# Mutating a nanobody against ribosomal protein L7Ae

The nanobody covers an exposed strand of L7Ae, a large-subunit ribosomal protein from Bacillota, along with a neighboring helix and nearby loops. This surface mixes open backbone groups, hydrophobic patches and charged side chains.

Target: MAIDKLATATEKTVGFKQTKKAIEKGKAKLVFLAKDADDHIFNPLLELCQQKGVVYEIVDTMEQLGKASGIQVGAAAAAVIEE

Starting nanobody: EVQLVESGGGLVQAGESLRLSCAASGSISGLATMGWYRQPPGKQREGVAAINNRGNTIYAESVKGRFAISKANAKNTVYLQMNSLRPEDTAVYYCKVNQLRSDYWGQGTQVTVSS

Computed backbone of the complex, before any changes:
Amino acid sequence: MAIDKLATATEKTVGFKQTKKAIEKGKAKLVFLAKDADDHIFNPLLELCQQKGVVYEIVDTMEQLGKASGIQVGAAAAAVIEE
Amino acid sequence: EVQLVESGGGLVQAGESLRLSCAASGSISGLATMGWYRQPPGKQREGVAAINNRGNTIYAESVKGRFAISKANAKNTVYLQMNSLRPEDTAVYYCKVNQLRSDYWGQGTQVTVSS
């Protein structure tokens, strides 16, 4: 799955604030959004990805995304940072 | 509801090319992101390529330079051109569409590359 790029990425962000900043600065190559994330987290990031033209992927749960990001808690969003 | 149908898979020799198609039916917005995934025998499904509504693309490192994703917006169809195929590209290839908060998957098409 594309989520494997997150697990092996050299540079990545995890969480709303880091991911939002990466998208805004044009550094996010691939963004992941958890389907069960709060609307106040999910919707702004989705809109930002569309506005900035960033490819995004939907992950079923925050638990799955957190695990793929290498953390022991759920994550609502994450991004792969690459040039 | 969105339905996705993949086609173009088959058996080929190493070094040959195949072109996969994924036709989407139903209500598709122009904001959709479309992509290809594959599941090699006995392995987890992995991402291959994706293209968004602006034409920006991303590829797995293992296929970069060999595969090309494109789309025909008027037909709601995404394509995967697979060149210089290798036996390790053998997998069931799935189309996926992200539309707003929803995702949709196709049934998969088998690609087999023999040496």

Numbering is sequential along each chain, not an antibody scheme. All structures and outcomes here come from computation, with no assay behind them. Each mutant is compared with the reference, the best design so far.

## 1. R101→F/S102→R

It would seem that R101→F/S102→R leaves predicted affinity far lower. No reliable pose emerges. In the reference, CDR3 residue R101 hydrogen-bonds to the backbone of target K35 and A37, forms a salt bridge with D39 and rests on F42, while S102 only grazes target I58. Phenylalanine cannot supply those polar bonds, though either mutation could contribute.

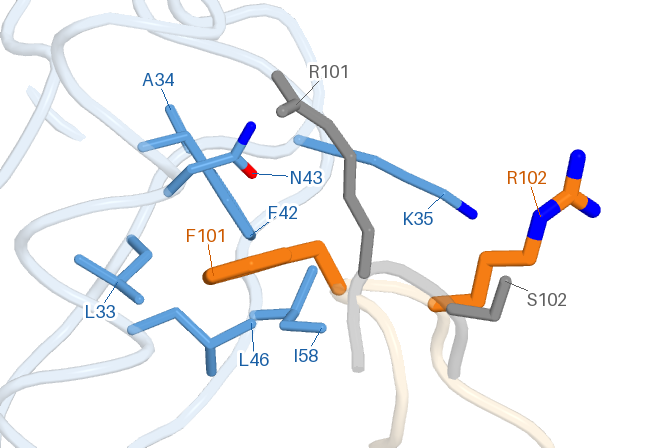
R101→F/S102→R laid onto the reference pose near target K35, F42 and I58, with old side chains gray, new ones orange and target residues blue. These views use one predicted model apiece and draw its polar contacts as dashes; the text counts only contacts that most of the models share.

## 2. N52→R/N56→R

Following N52→R/N56→R, the nanobody is expected to bind much less tightly. Both CDR2 asparagines hydrogen-bond to the backbone of target G53, and N52 also lies against target V55. The mutant has no dependable pose, perhaps because two long arginines cannot fit so close to the backbone.

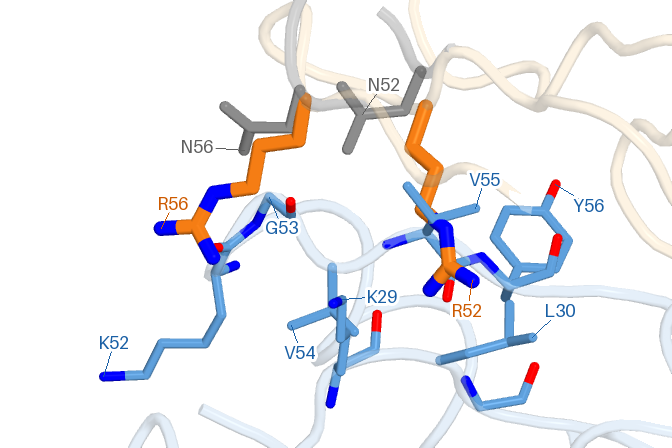
N52→R/N56→R overlaid on the reference pose beside target G53 and V55.

## 3. I58→D/R101→W

It seems that I58→D/R101→W is highly unfavorable to modelled binding. The complex cannot be placed with confidence. Binder I58, in CDR2, sits against target K29, L30 and V55, a largely nonpolar contact ill suited to aspartate, and tryptophan lacks the charge of R101. Either could explain the drop.

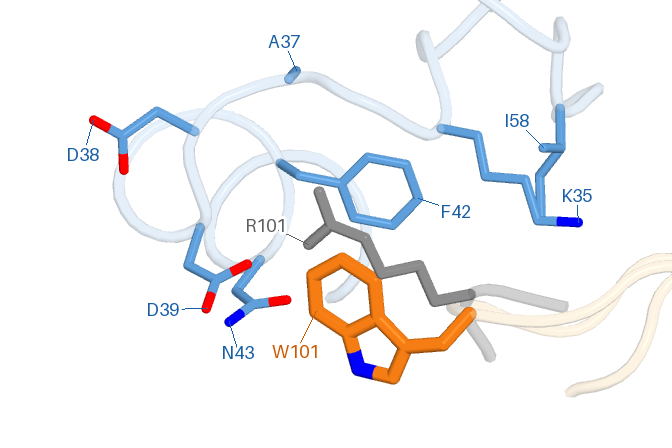
R101→W overlaid on the reference pose near target K35, D39 and F42.

## 4. I58→V

With I58→V installed, the nanobody is predicted to be a superior binder. Valine keeps the packing on target K29, L30 and V55 and adds K5, so a smaller hydrophobic group may seat better. In CDR3, N98 trades a hydrogen bond to the backbone of target Y56 for one to that of target I58. This mutant becomes the reference.

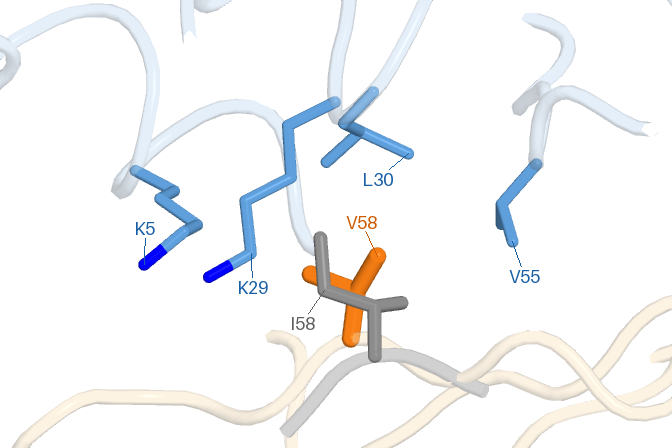
I58→V with target K5, K29, L30 and V55.

## 5. T33→D/S102→K

With T33→D/S102→K applied, computed binding is sharply reduced. No convincing pose remains. T33 in CDR1 only brushes target V55 and Y56, and S102 is similarly marginal, so lost contacts explain little. Bringing charges to these positions may be the cost.

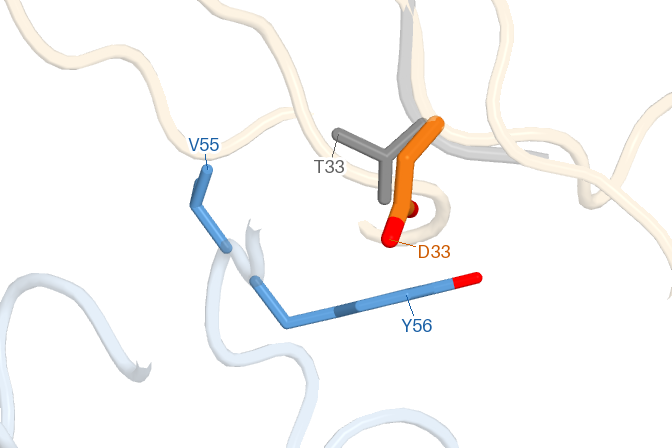
T33→D overlaid on the reference pose beside target V55 and Y56.

## 6. T57→D

It would seem that T57→D leaves predicted affinity about where it was. This CDR2 threonine skims target V55, and aspartate skims V55 and K29, suggesting a tolerant edge position. Contacts gained elsewhere, including a backbone hydrogen bond from binder L100 to target Y56, bring no clear benefit. The reference keeps T57.

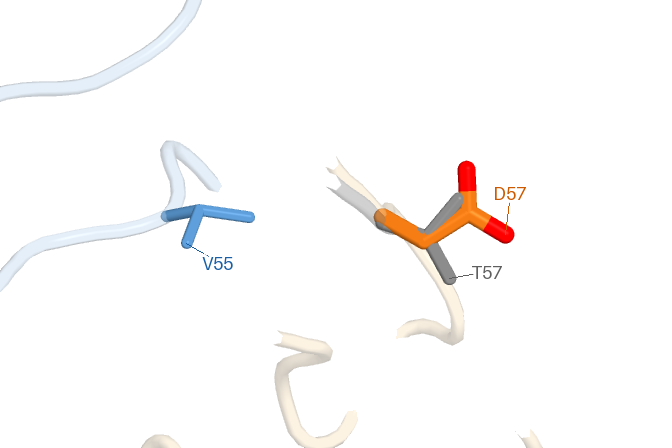
T57→D beside target V55.

## 7. N98→D/S102→D

Following N98→D/S102→D, the nanobody is expected to bind far less tightly. Its pose becomes uncertain. N98 lies along target Y56 and I58, hydrogen-bonding to their backbone and to E57. Aspartate loses the side-chain hydrogen-bond donor and puts negative charge near E57, although S102→D may share the blame.

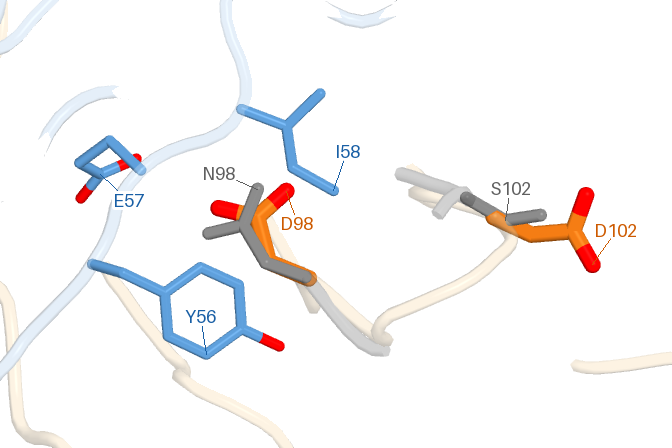
N98→D/S102→D overlaid on the reference pose along target Y56, E57 and I58.

## 8. N52→S/L100→G

It seems that N52→S/L100→G is favorable to modelled binding. Serine keeps the hydrogen bond to target G53 and nestles against both G53 and V55. In CDR3, L100 has only glancing contacts with target F42, L46, Y56 and I58, whereas G100 bonds through its backbone to Y56.

Binder N53 now engages target Q50, and N98 regains its bond to the Y56 backbone. N98 loses its hydrogen bond to target E57, and both it and binder K96 release the backbone of target I58. Smaller residues may allow a closer approach, but neither can take sole credit. Both enter the reference.

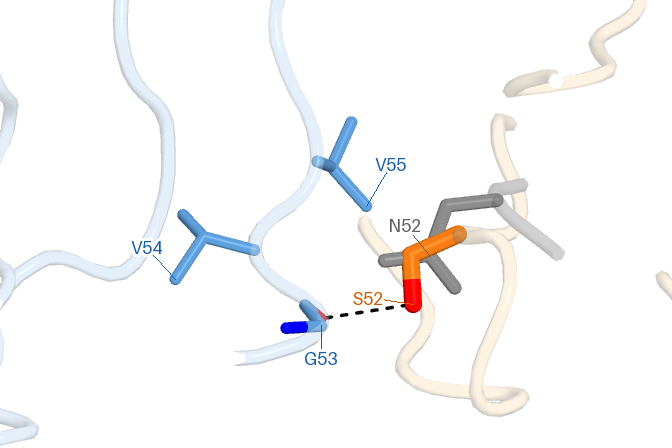
N52→S against target G53, V54 and V55.

## 9. N53→T

With N53→T installed, the nanobody is predicted to be an inferior binder. In CDR2, N53 packs against target Q50 and hydrogen-bonds to its backbone. Threonine only grazes Q50 and G53, probably for lack of reach. Binder T33 and N98 also lose contacts with target Y56.

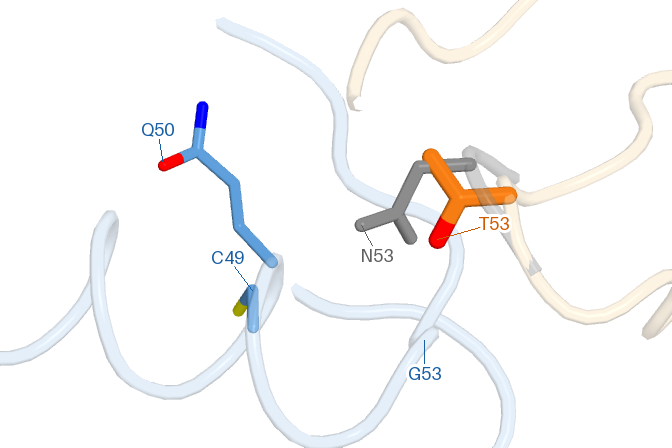
N53→T near target C49, Q50 and G53.

## 10. R54→K/D103→E

With R54→K/D103→E applied, computed binding is enhanced. In CDR2, lysine preserves arginine's hydrogen bond to the backbone of target Q51 and its packing on G53. In CDR3, D103 has no stable contact, while the longer glutamate reaches target I58, despite lying near the like-charged D60. Binder N98 recovers its bond to target E57. The new contacts may account for the gain, but the mutations are not tested apart. Both join the reference.

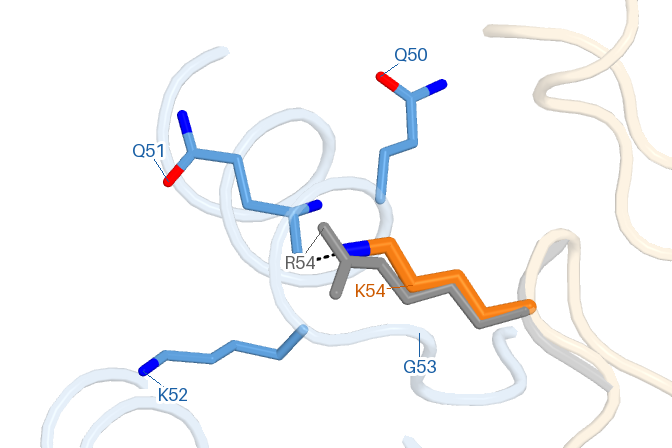
R54→K beside target Q50, Q51, K52 and G53.

## 11. N53→S/Y59→D

It would seem that N53→S/Y59→D leaves predicted affinity lower. Serine, like threonine, loses the hydrogen bond to target Q50. CDR2 position 59 stays peripheral, with tyrosine brushing target K5 and aspartate brushing M1 and K5. Binder N98 also loses its bond to target E57. The result fits a need for asparagine's reach at 53, without isolating it.

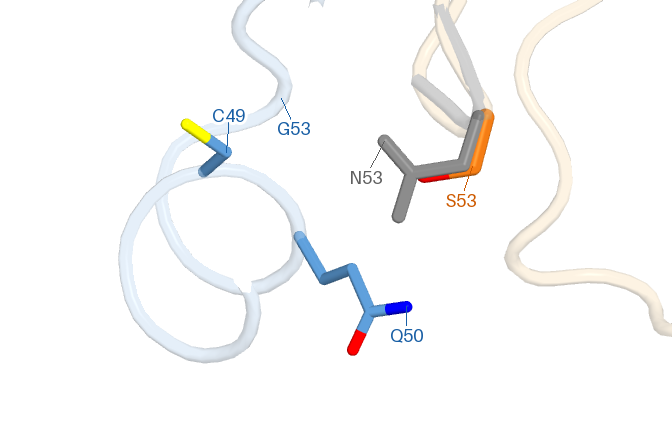
N53→S near target C49, Q50 and G53.

## 12. N98→S

Following N98→S, the nanobody is expected to bind less tightly. Serine retains the main-chain hydrogen bond and packing with target Y56, but loses asparagine's side-chain bonds to the Y56 backbone and E57. Binder G100 also lets go of Y56, and R101 stops packing on target K35, suggesting that the amide helps position CDR3.

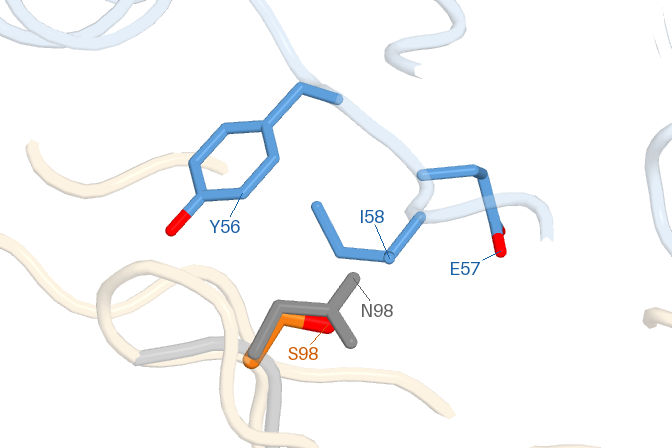
N98→S along target Y56, E57 and I58.

## 13. T33→D/S52→R

It seems that T33→D/S52→R is highly unfavorable to modelled binding. No trustworthy pose is found. In the reference, T33 rests on target Y56, and S52 fits against target G53, V54 and V55. Charge at 33 and bulk at 52 are both plausible causes, but each has appeared only alongside another mutation.

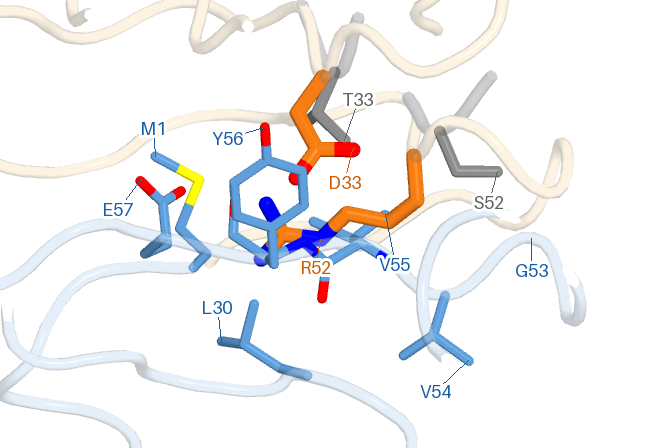
T33→D/S52→R overlaid on the reference pose along target G53, V54, V55 and Y56.

## 14. T33→S/N98→D

With T33→S/N98→D installed, the nanobody is predicted to be a much inferior binder. S33 keeps its packing on target Y56 and adds a hydrogen bond to its backbone. D98 gains packing and a hydrogen bond with target I58, but loses the amide's bonds to Y56 and E57, and binder G100 releases Y56. The new bonds apparently do not compensate.

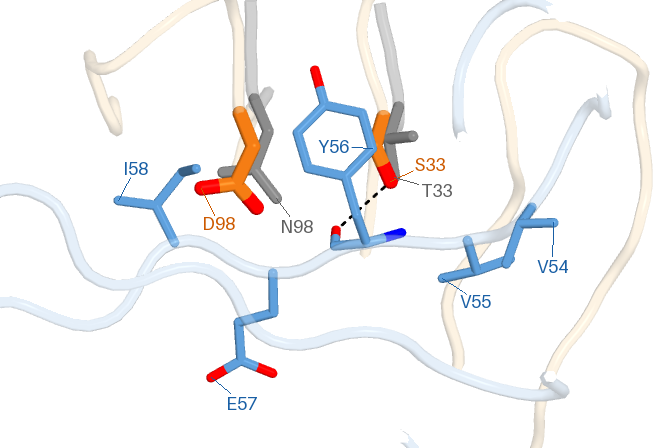
T33→S/N98→D along target V55, Y56, E57 and I58.

## 15. N98→D

With N98→D applied alone, computed binding is greatly reduced. Aspartate packs on target Y56 and I58 and keeps the main-chain bond, but the amide's bonds vanish. So do the G100 bond to Y56 and the salt bridge from binder K96 to target E57. Since neutral serine costs less, repulsion from E57 probably adds to the loss of hydrogen bonds.

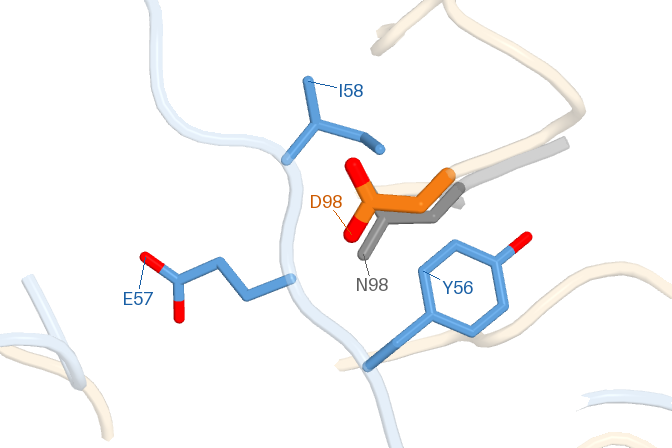
N98→D beside target Y56, E57 and I58.

## 16. N98→D/G100→L

It would seem that N98→D/G100→L leaves predicted affinity far lower. D98 again lacks the amide's bonds. Leucine exchanges glycine's backbone bond to target Y56 for faint contacts with F42, L46, Y56 and I58, and binder R101 slips off target K35. N98→D alone causes a large drop, so leucine's own effect is unclear.

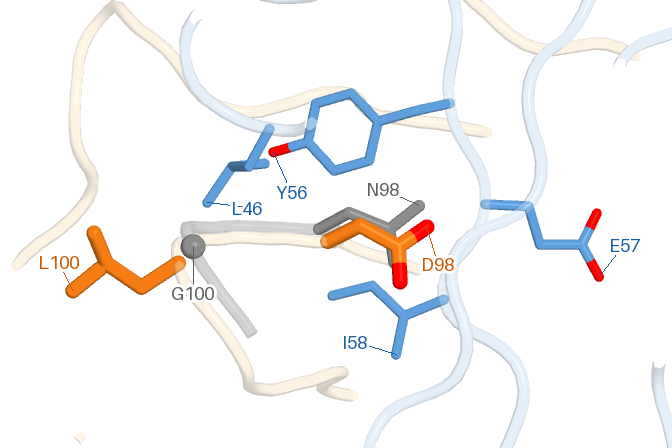
N98→D/G100→L near target L46, Y56, E57 and I58.

## 17. R101→S

Following R101→S, the nanobody is expected to bind much less tightly. The model settles on no reliable pose. Serine cannot reproduce arginine's salt bridge to target D39, and is probably too short to reach the K35 and A37 backbone or cover F42. Together with the aromatic mutants, this suggests that the site needs length, charge and hydrogen-bond donors.

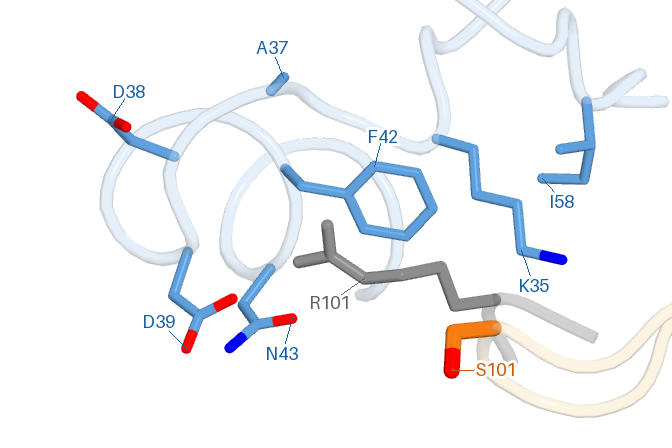
R101→S overlaid on the reference pose near target K35, A37, D39 and F42.

## What this target wants from a binder

The best design is mutant 10, carrying N52→S/R54→K/I58→V/L100→G/D103→E. It has a confidently modelled interface and is predicted to bind far better than the starting nanobody.

Final nanobody: EVQLVESGGGLVQAGESLRLSCAASGSISGLATMGWYRQPPGKQREGVAAISNKGNTVYAESVKGRFAISKANAKNTVYLQMNSLRPEDTAVYYCKVNQGRSEYWGQGTQVTVSS

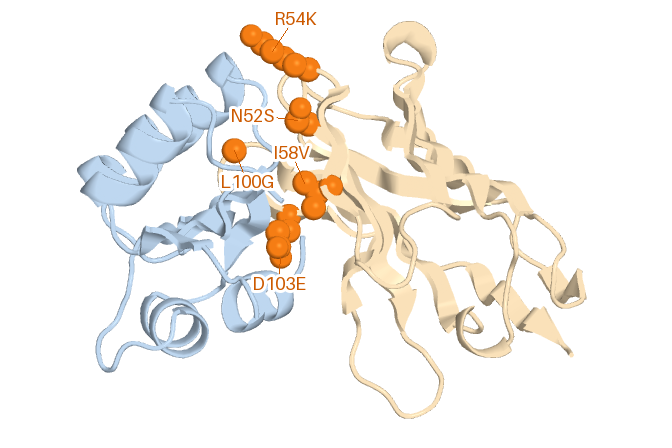
The final complex, with the target pale blue, the nanobody pale orange and side chains that differ from the start as orange spheres.

In CDR3, the predictions favor arginine at 101, facing target D39 and the K35 and A37 backbone, and a neutral amide at 98, bonding to target Y56 and E57. Binder K96 and framework Y37 also engage E57, though neither is varied.

In CDR2, they favor asparagine at 53 to reach target Q50, and a compact hydrophobic valine at 58 against target K29 and V55. Small residues at binder 52 and 100 are supported only as a pair, as are K54 and E103.

The predictions argue against replacing R101, shortening N53 or N98, and placing an acid at 98. On weaker evidence from paired mutations, they also disfavor arginine at 52 and 56, aspartate at 33 and 58, and charge at 102.